The target is a DUF2789 domain-containing protein from Pseudomonadota.

Target sequence: MDTATRDLNTLFDQLGLASSDHDIEDFIHQHGGTLADSMHLHQAPFWNESQSKFLVEAVREDAEWAETVDTLSALLRH

Starting nanobody, numbered sequentially along its chain: QVQLVESGGGLVQPGGSLRLSCAASGITISSSFAGWYRQAPGKQRELVARSFLSGRTDYADSVKGRFTISRDNDKSTVYLQMNSLKPEDTAVYYCNIIPFYRSPGSDPDSWGQGTQVTVSS

This is the structural model for those sequences.
Amino acid sequence: MDTATRDLNTLFDQLGLASSDHDIEDFIHQHGGTLADSMHLHQAPFWNESQSKFLVEAVREDAEWAETVDTLSALLRH
Amino acid sequence: QVQLVESGGGLVQPGGSLRLSCAASGITISSSFAGWYRQAPGKQRELVARSFLSGRTDYADSVKGRFTISRDNDKSTVYLQMNSLKPEDTAVYYCNIIPFYRSPGSDPDSWGQGTQVTVSS
């Protein structure tokens, strides 16, 4: 089932995470700066297996997700 | 296209103050995450301050109480007020802006060229 929007809130919801703007800010506060320059987002240690697999598949199979995943990657890398 | 121009750096004595500015064009800062980072010679770039869309701010422990990040959405500018400067604050300071809602084809990650801050007696 496709969502109508591929934004950060929807990405968090698909990952099974709390997905309000405040929840996203808390996540970035907790994990910001922890993604190494050489690490892809799906490789981060705080994902479970389902979340990591979703991130890989979303980017590979849905170009609209790729932009949002890139945004999250940037946020967690800095 | 997104362009960021940092300014306000310079040479200052210990205890002094500087205000850094990051003028942004091609991007809406009210819907963006904004941050200041610094890199001293031989060190990794480190977070100094981060400003969230809600107005929430995060600071590195080493600058809490001395530095304040702020923004003026009308002027499309992000600021870093630096007070009580110490020699340890000497670095090139970089502005970073990441849009919350990314436009197709835009860069997901924008940096300026940096502005030098030197604190010495």

All structures and binding effects here are model predictions, and experiments might show something different.

The first round makes three edits to the nanobody: L to I at position 53 and R to Y at position 56, both in CDR2, and Y to R at position 101 in CDR3. The variant is predicted to bind better and becomes the template, the design on which further edits are made. Where Y101 had no lasting contact, R101 forms a salt bridge with target D21 and a hydrogen bond with target N9. The backbone of I53 bonds to target E25, which L53 only grazed, while Y56 gives up the links that R56 made to target D26 and H29. The new charge pair is a plausible source of the gain, but the edits are not tested separately.

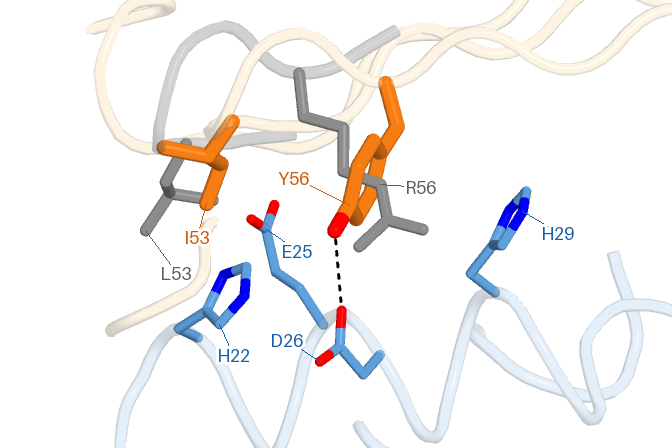
R to Y at position 56 and L to I at position 53 near target E25, D26 and H29, with old side chains gray, new ones orange and target residues blue. Each close-up shows one of several predicted models, with close polar atoms joined by dashes; only those that persist from model to model count as bonds in the text.

In the second round, P to Y at position 104 in CDR3 is predicted to leave binding about the same, so the template stands. The proline only brushes target E67, and the larger tyrosine finds no regular partner.

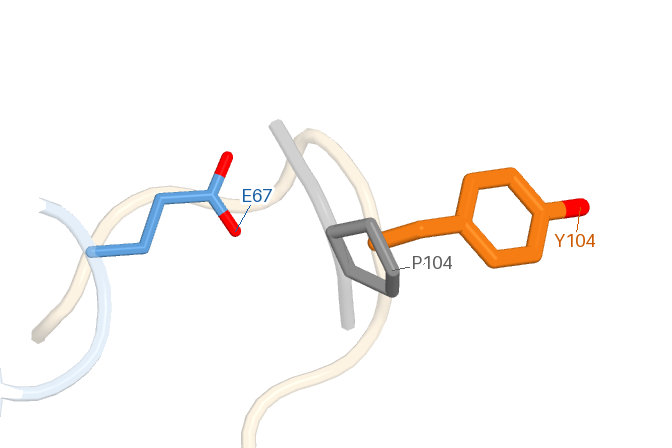
P to Y at position 104, with target E67.

Round three pairs F to V at position 33 in CDR1 with F to I at position 100 in CDR3. The pair is expected to hurt and is dropped. F33 lies against target E25, I28 and L75, whereas valine reaches only L75. Isoleucine at 100 keeps target L8 and picks up E25, but loses D21 and I24. The smaller side chains probably cover this partly hydrophobic helical surface less well than the rings.

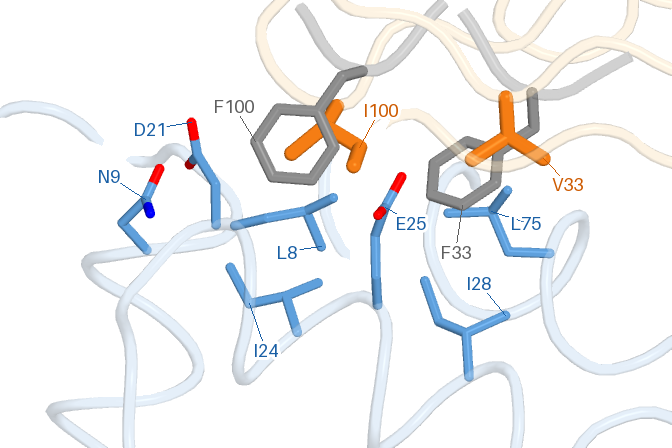
F to I at position 100 and F to V at position 33, with target L8, D21, I24, E25, I28 and L75.

Round four tries R to F at position 101, which is predicted to destabilize the complex greatly and is discarded. Phenylalanine can supply neither the charge that pairs with target D21 nor the hydrogen bond to N9, and the variant cannot be placed reliably on the target. This single edit supports the inference that the arginine matters.

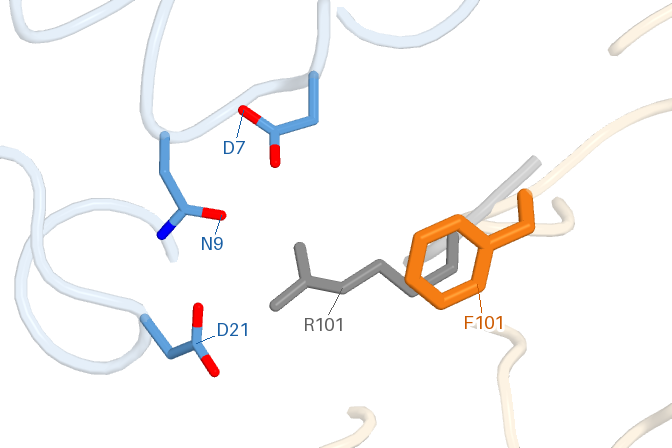
R to F at position 101, with target D7, N9 and D21.

For round five, CDR2 receives R to M at position 50 and D to E at position 58. Predicted binding hardly moves, and neither edit is kept. R50 hydrogen-bonds to the backbone of target L75 and H78, while methionine simply rests against H78. The longer E58 retains the bond to target H29 and adds one to H78, so losses and gains may cancel.

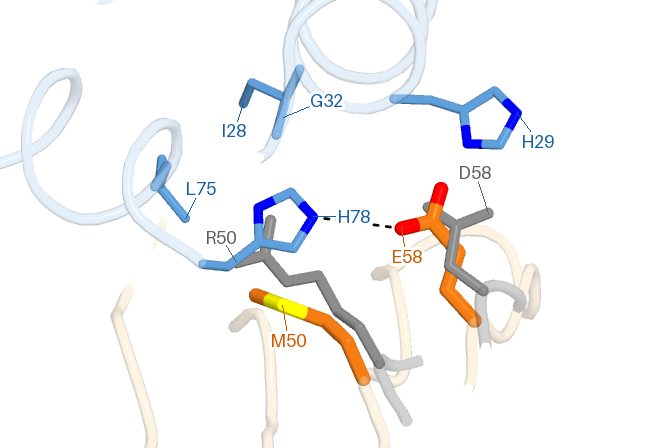
R to M at position 50 and D to E at position 58, with target H29, L75 and H78.

D to N at position 109 in CDR3, in round six, is expected neither to help nor to hurt, and the template is unchanged. A hydrogen bond to target H78 gives way to contact with A74, suggesting that the bond is dispensable.

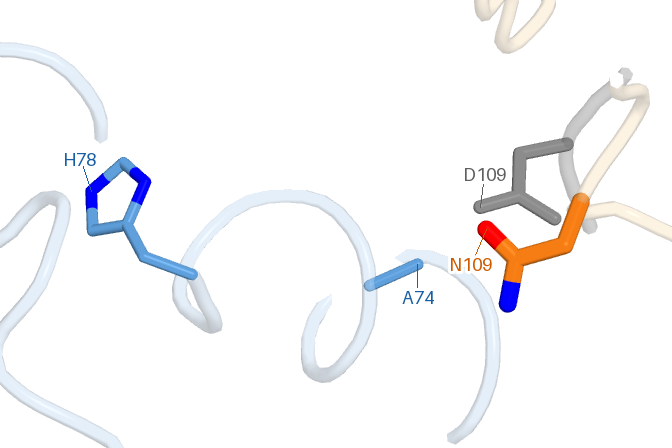
D to N at position 109, with target A74 and H78.

Round seven brings A to M at position 34 in CDR1. It is predicted to stabilize the complex and joins the template. Neither residue keeps contact with the target, but the nanobody's Y56 now settles against target E25 and D26. Methionine may fill space within the nanobody and so adjust its loops, although the contacts do not establish a cause.

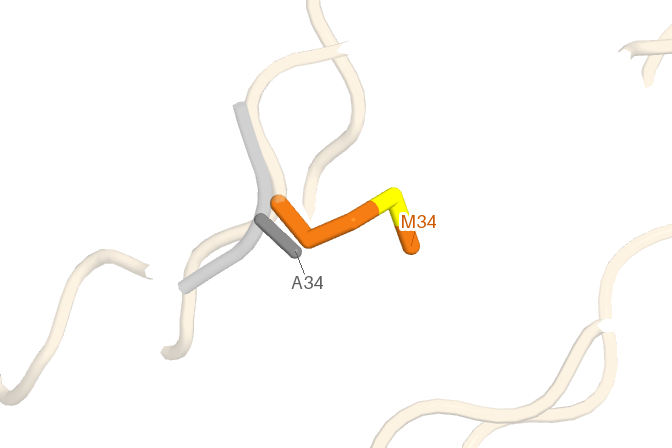
A to M at position 34, with no target residue near enough to draw.

With P to H at position 104, the variant of round eight is predicted to bind worse and is set aside. Histidine lies against target E67 and hydrogen-bonds to it, far more contact than proline makes, so the contacts do not explain the result. Nor is losing proline a sufficient reason, since tyrosine was tolerated here.

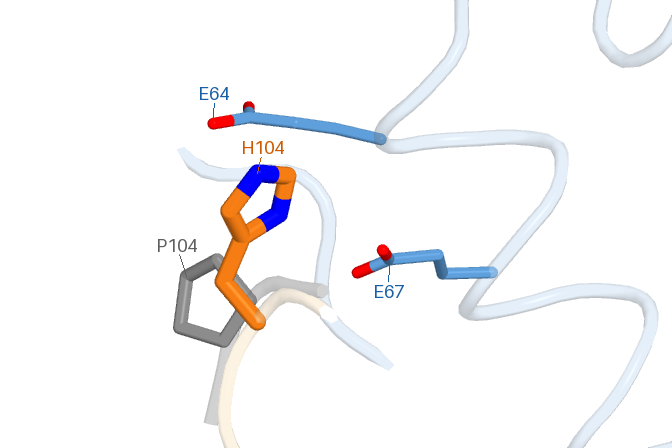
P to H at position 104, with target E64 and E67.

In round nine, T to S at position 57 in CDR2 has no clear effect on predicted binding and is not adopted. Threonine only skims target H29, so trimming its methyl group removes little from the interface.

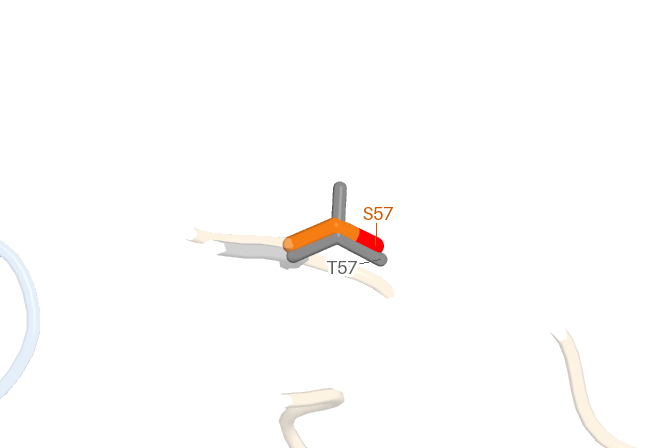
T to S at position 57, with no target residue near enough to draw.

Round ten combines F to R at position 100 with P to R at position 104. The combination is expected to hurt badly, and the template stays. R100 abandons the ring's packing against target L8 and I24 and bonds instead to N9 and D21, while the nanobody's R101 loses its bond to N9. R104 lies along target E67. The likely cost is a hydrophobic patch left uncovered while neighboring arginines compete for partners.

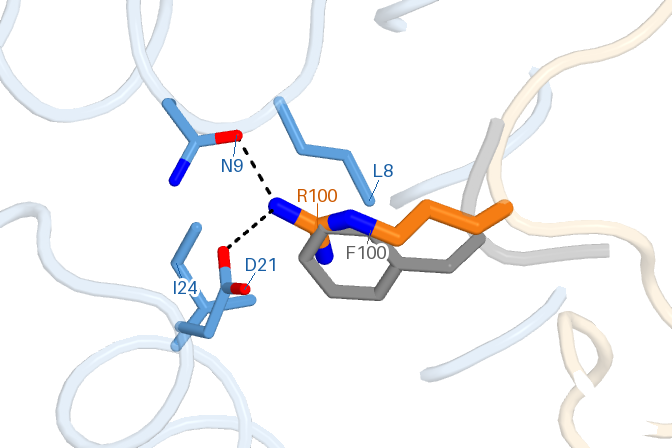
F to R at position 100, with target L8, N9, D21 and I24.

Round eleven makes F to K at position 100 and P to F at position 108, also in CDR3. This variant is predicted to bind far worse and is rejected. Lysine likewise turns to target N9 and D21 and leaves L8 and I24, while F108 meets target D70 and T71 just as proline does. Suspicion again falls on position 100, though neither edit is isolated.

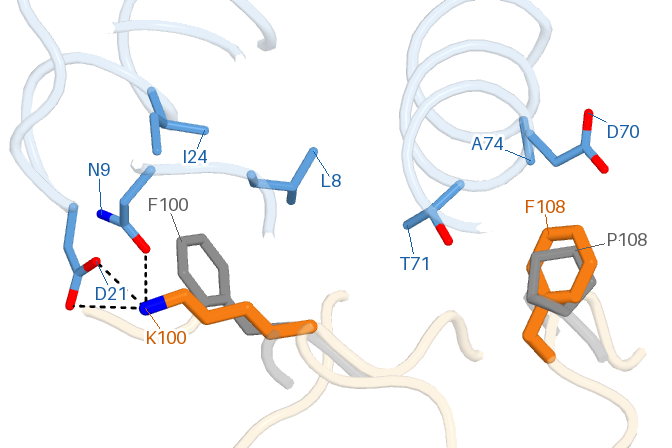
F to K at position 100 and P to F at position 108, with target L8, N9, D21, I24, D70 and T71.

In round twelve, P to N at position 108 leaves the predicted stability of the complex much as it was, so proline remains. Asparagine hydrogen-bonds to target T71 and the backbone of E67. Meanwhile the nanobody's R102 trades its bond to that backbone for a salt bridge with E67, G105 loses its bond to E67, and F100 slips off target L8. The loop seems to exchange one set of contacts for another of similar worth.

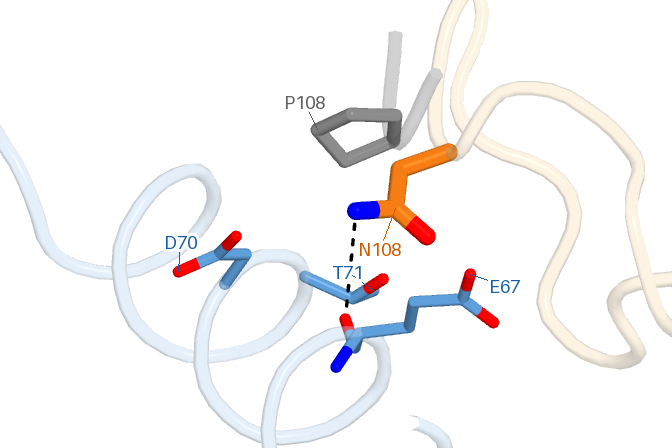
P to N at position 108, with target E67, D70 and T71.

Y to F at position 56, in round thirteen, is predicted to destabilize the complex and is not kept. By now Y56 lies across target E25, D26 and H29 and hydrogen-bonds to D26. Phenylalanine lacks only the hydroxyl, yet retains just a faint contact with D26. The hydroxyl apparently holds the ring against this polar stretch of helix.

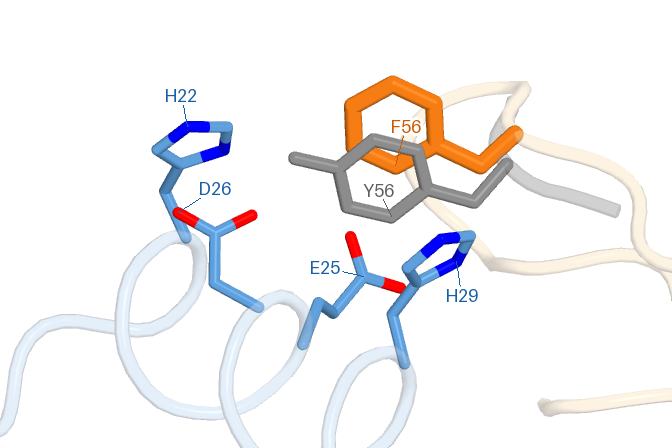
Y to F at position 56, with target E25, D26 and H29.

Round fourteen tests G to I at position 105 in CDR3. The edit is expected to hurt, and glycine stays. Its backbone hydrogen bond to target E67 disappears, and isoleucine offers no replacement. A branched side chain may prevent a backbone shape that glycine adopts easily.

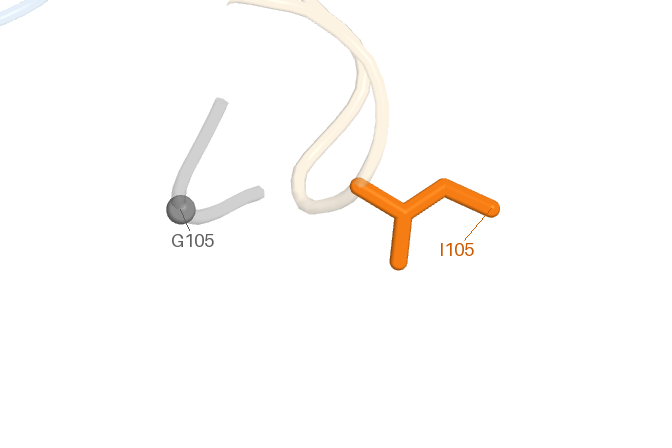
G to I at position 105, with the old nanobody overlaid on the new pose and no target residue near enough to draw.

Round fifteen joins F to E at position 52 in CDR2 with F to H at position 100 and R to K at position 102 in CDR3. The variant is predicted to bind much worse and is abandoned. Its position on the target is too uncertain to assign contacts. In the template, F52 covers target E25, I28 and H29, and R102 engages E67. An acid beside E25 could be repelled, and histidine is more polar than the ring it replaces, but the blame cannot be divided.

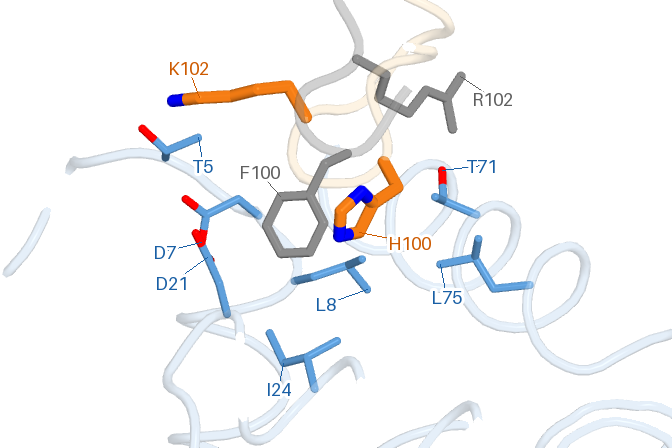
F to H at position 100 and R to K at position 102, with target L8, D21, I24 and T71.

Round sixteen makes F to R at position 52, P to Y at position 104 and D to I at position 109. Together they are predicted to destabilize the complex severely, so none is carried forward. Again no trustworthy arrangement emerges. Y104 was tolerated earlier and D109 now only brushes target A74, which makes the loss of the F52 ring over target I28 the likeliest cause.

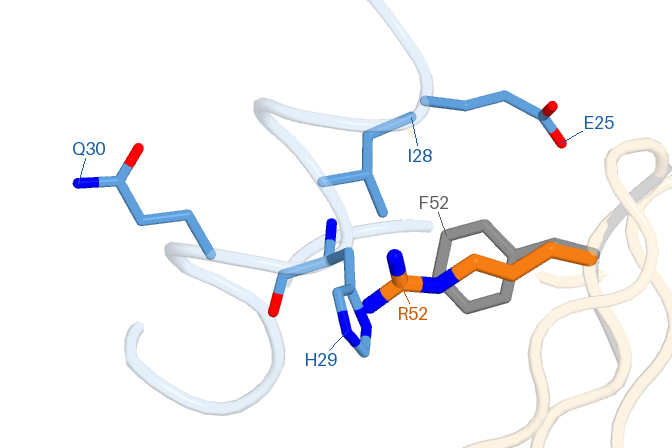
F to R at position 52, with the variant overlaid on the template's pose beside target E25, I28 and H29.

In round seventeen, CDR2 receives S to N at position 54 and D to Y at position 58. The pair is expected to help, and the variant becomes the template. N54 keeps the backbone hydrogen bond to target E25 and replaces serine's side-chain bond with packing. Y58 gives up the bond to target H29 and only grazes G32 and G33. The backbone of the nanobody's T57 now bonds to H29, and its framework residue Y37 bonds to the backbone of target R77. Better seating of the loop, or one less negative charge facing an acidic target, might explain the gain.

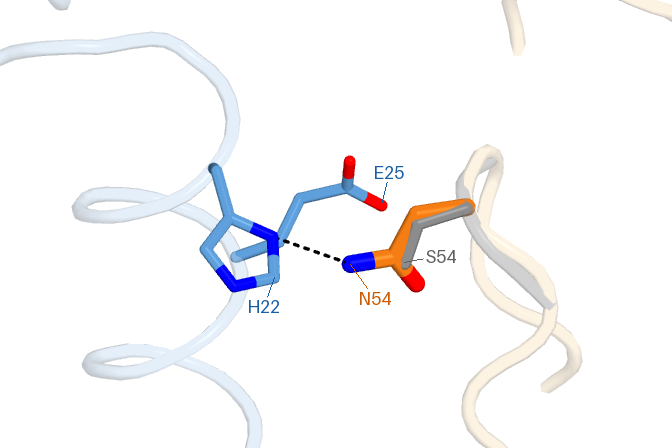
S to N at position 54, with target H22 and E25.

Round eighteen makes F to W at position 100, G to K at position 105 and P to H at position 108. Predicted binding is far worse, and the template is retained. Tryptophan still covers target L8, D21 and I24, but the adjacent R101 loses its hold on target N9 and D21. K105 and H108 also forfeit the contacts with target E67, D70 and T71. The bulkier residues may together displace CDR3.

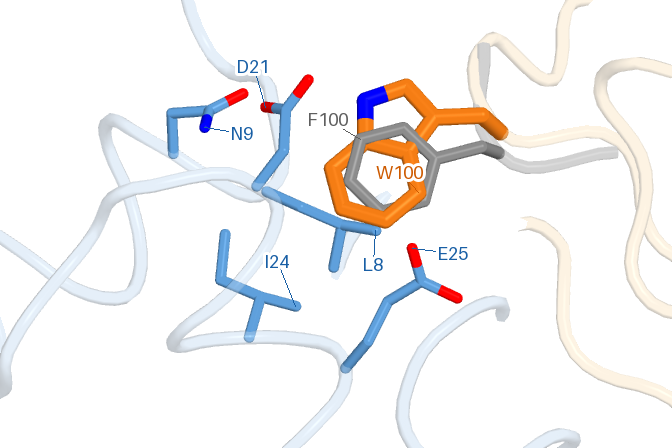
F to W at position 100, with target L8, N9, D21 and I24.

Round nineteen pairs Y to K at position 56 with R to S at position 102. These edits are expected to hurt greatly and are discarded. No dependable model of the complex results. Lysine removes the ring and hydroxyl that engage target E25, D26 and H29, and serine is too short and uncharged to reproduce arginine's salt bridge with target E67 and reach to T71. Both loops probably lose an anchor.

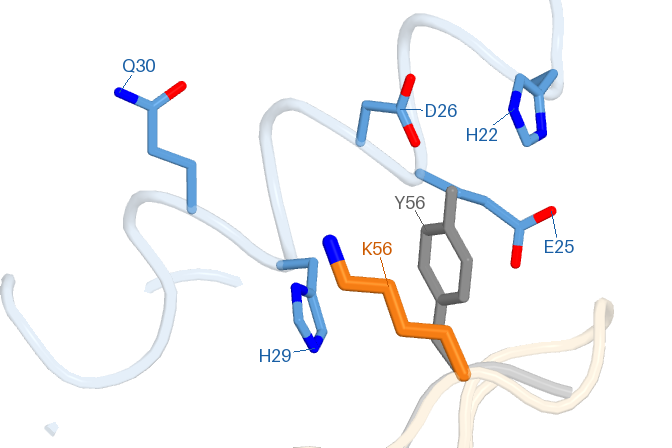
Y to K at position 56, with the variant overlaid on the template's pose beside target E25, D26 and H29.

The best design is the template from round seventeen, carrying M34, I53, N54, Y56, Y58 and R101. It is predicted to bind far better than the starting nanobody, and its interface is modelled with confidence.

Final sequence: QVQLVESGGGLVQPGGSLRLSCAASGITISSSFMGWYRQAPGKQRELVARSFINGYTYYADSVKGRFTISRDNDKSTVYLQMNSLKPEDTAVYYCNIIPFRRSPGSDPDSWGQGTQVTVSS

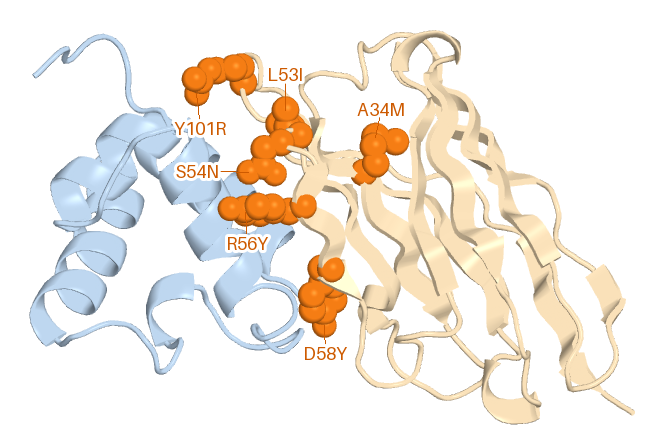
The final complex, with the target pale blue, the nanobody pale orange and side chains that differ from the start as orange spheres.

Against this target, the predictions favor hydrophobic cover for the helices, flanked by polar groups that meet their acidic residues. The nanobody's F33 and F52 lie over target I28, I98 over A74 and L75, and F100 over L8 and I24. Phenylalanine is the favored choice at 33, 52 and 100, although its replacements were only tried alongside other edits. Single edits give firmer support to arginine at 101 for target D21 and N9, tyrosine with its hydroxyl at 56 for D26, glycine at 105 for a backbone bond to E67, and methionine at 34 away from the interface. The predictions also favor keeping R102 beside target E67 and the CDR2 backbone bonds to E25 and H29, with N54 and Y58 as a pair. Positions 57, 108 and 109 tolerate the modest polar edits tried singly.

The predictions argue against shrinking the phenylalanines or replacing them with charges, crowding CDR3 with bulky residues, and assuming that an added hydrogen bond or salt bridge must help.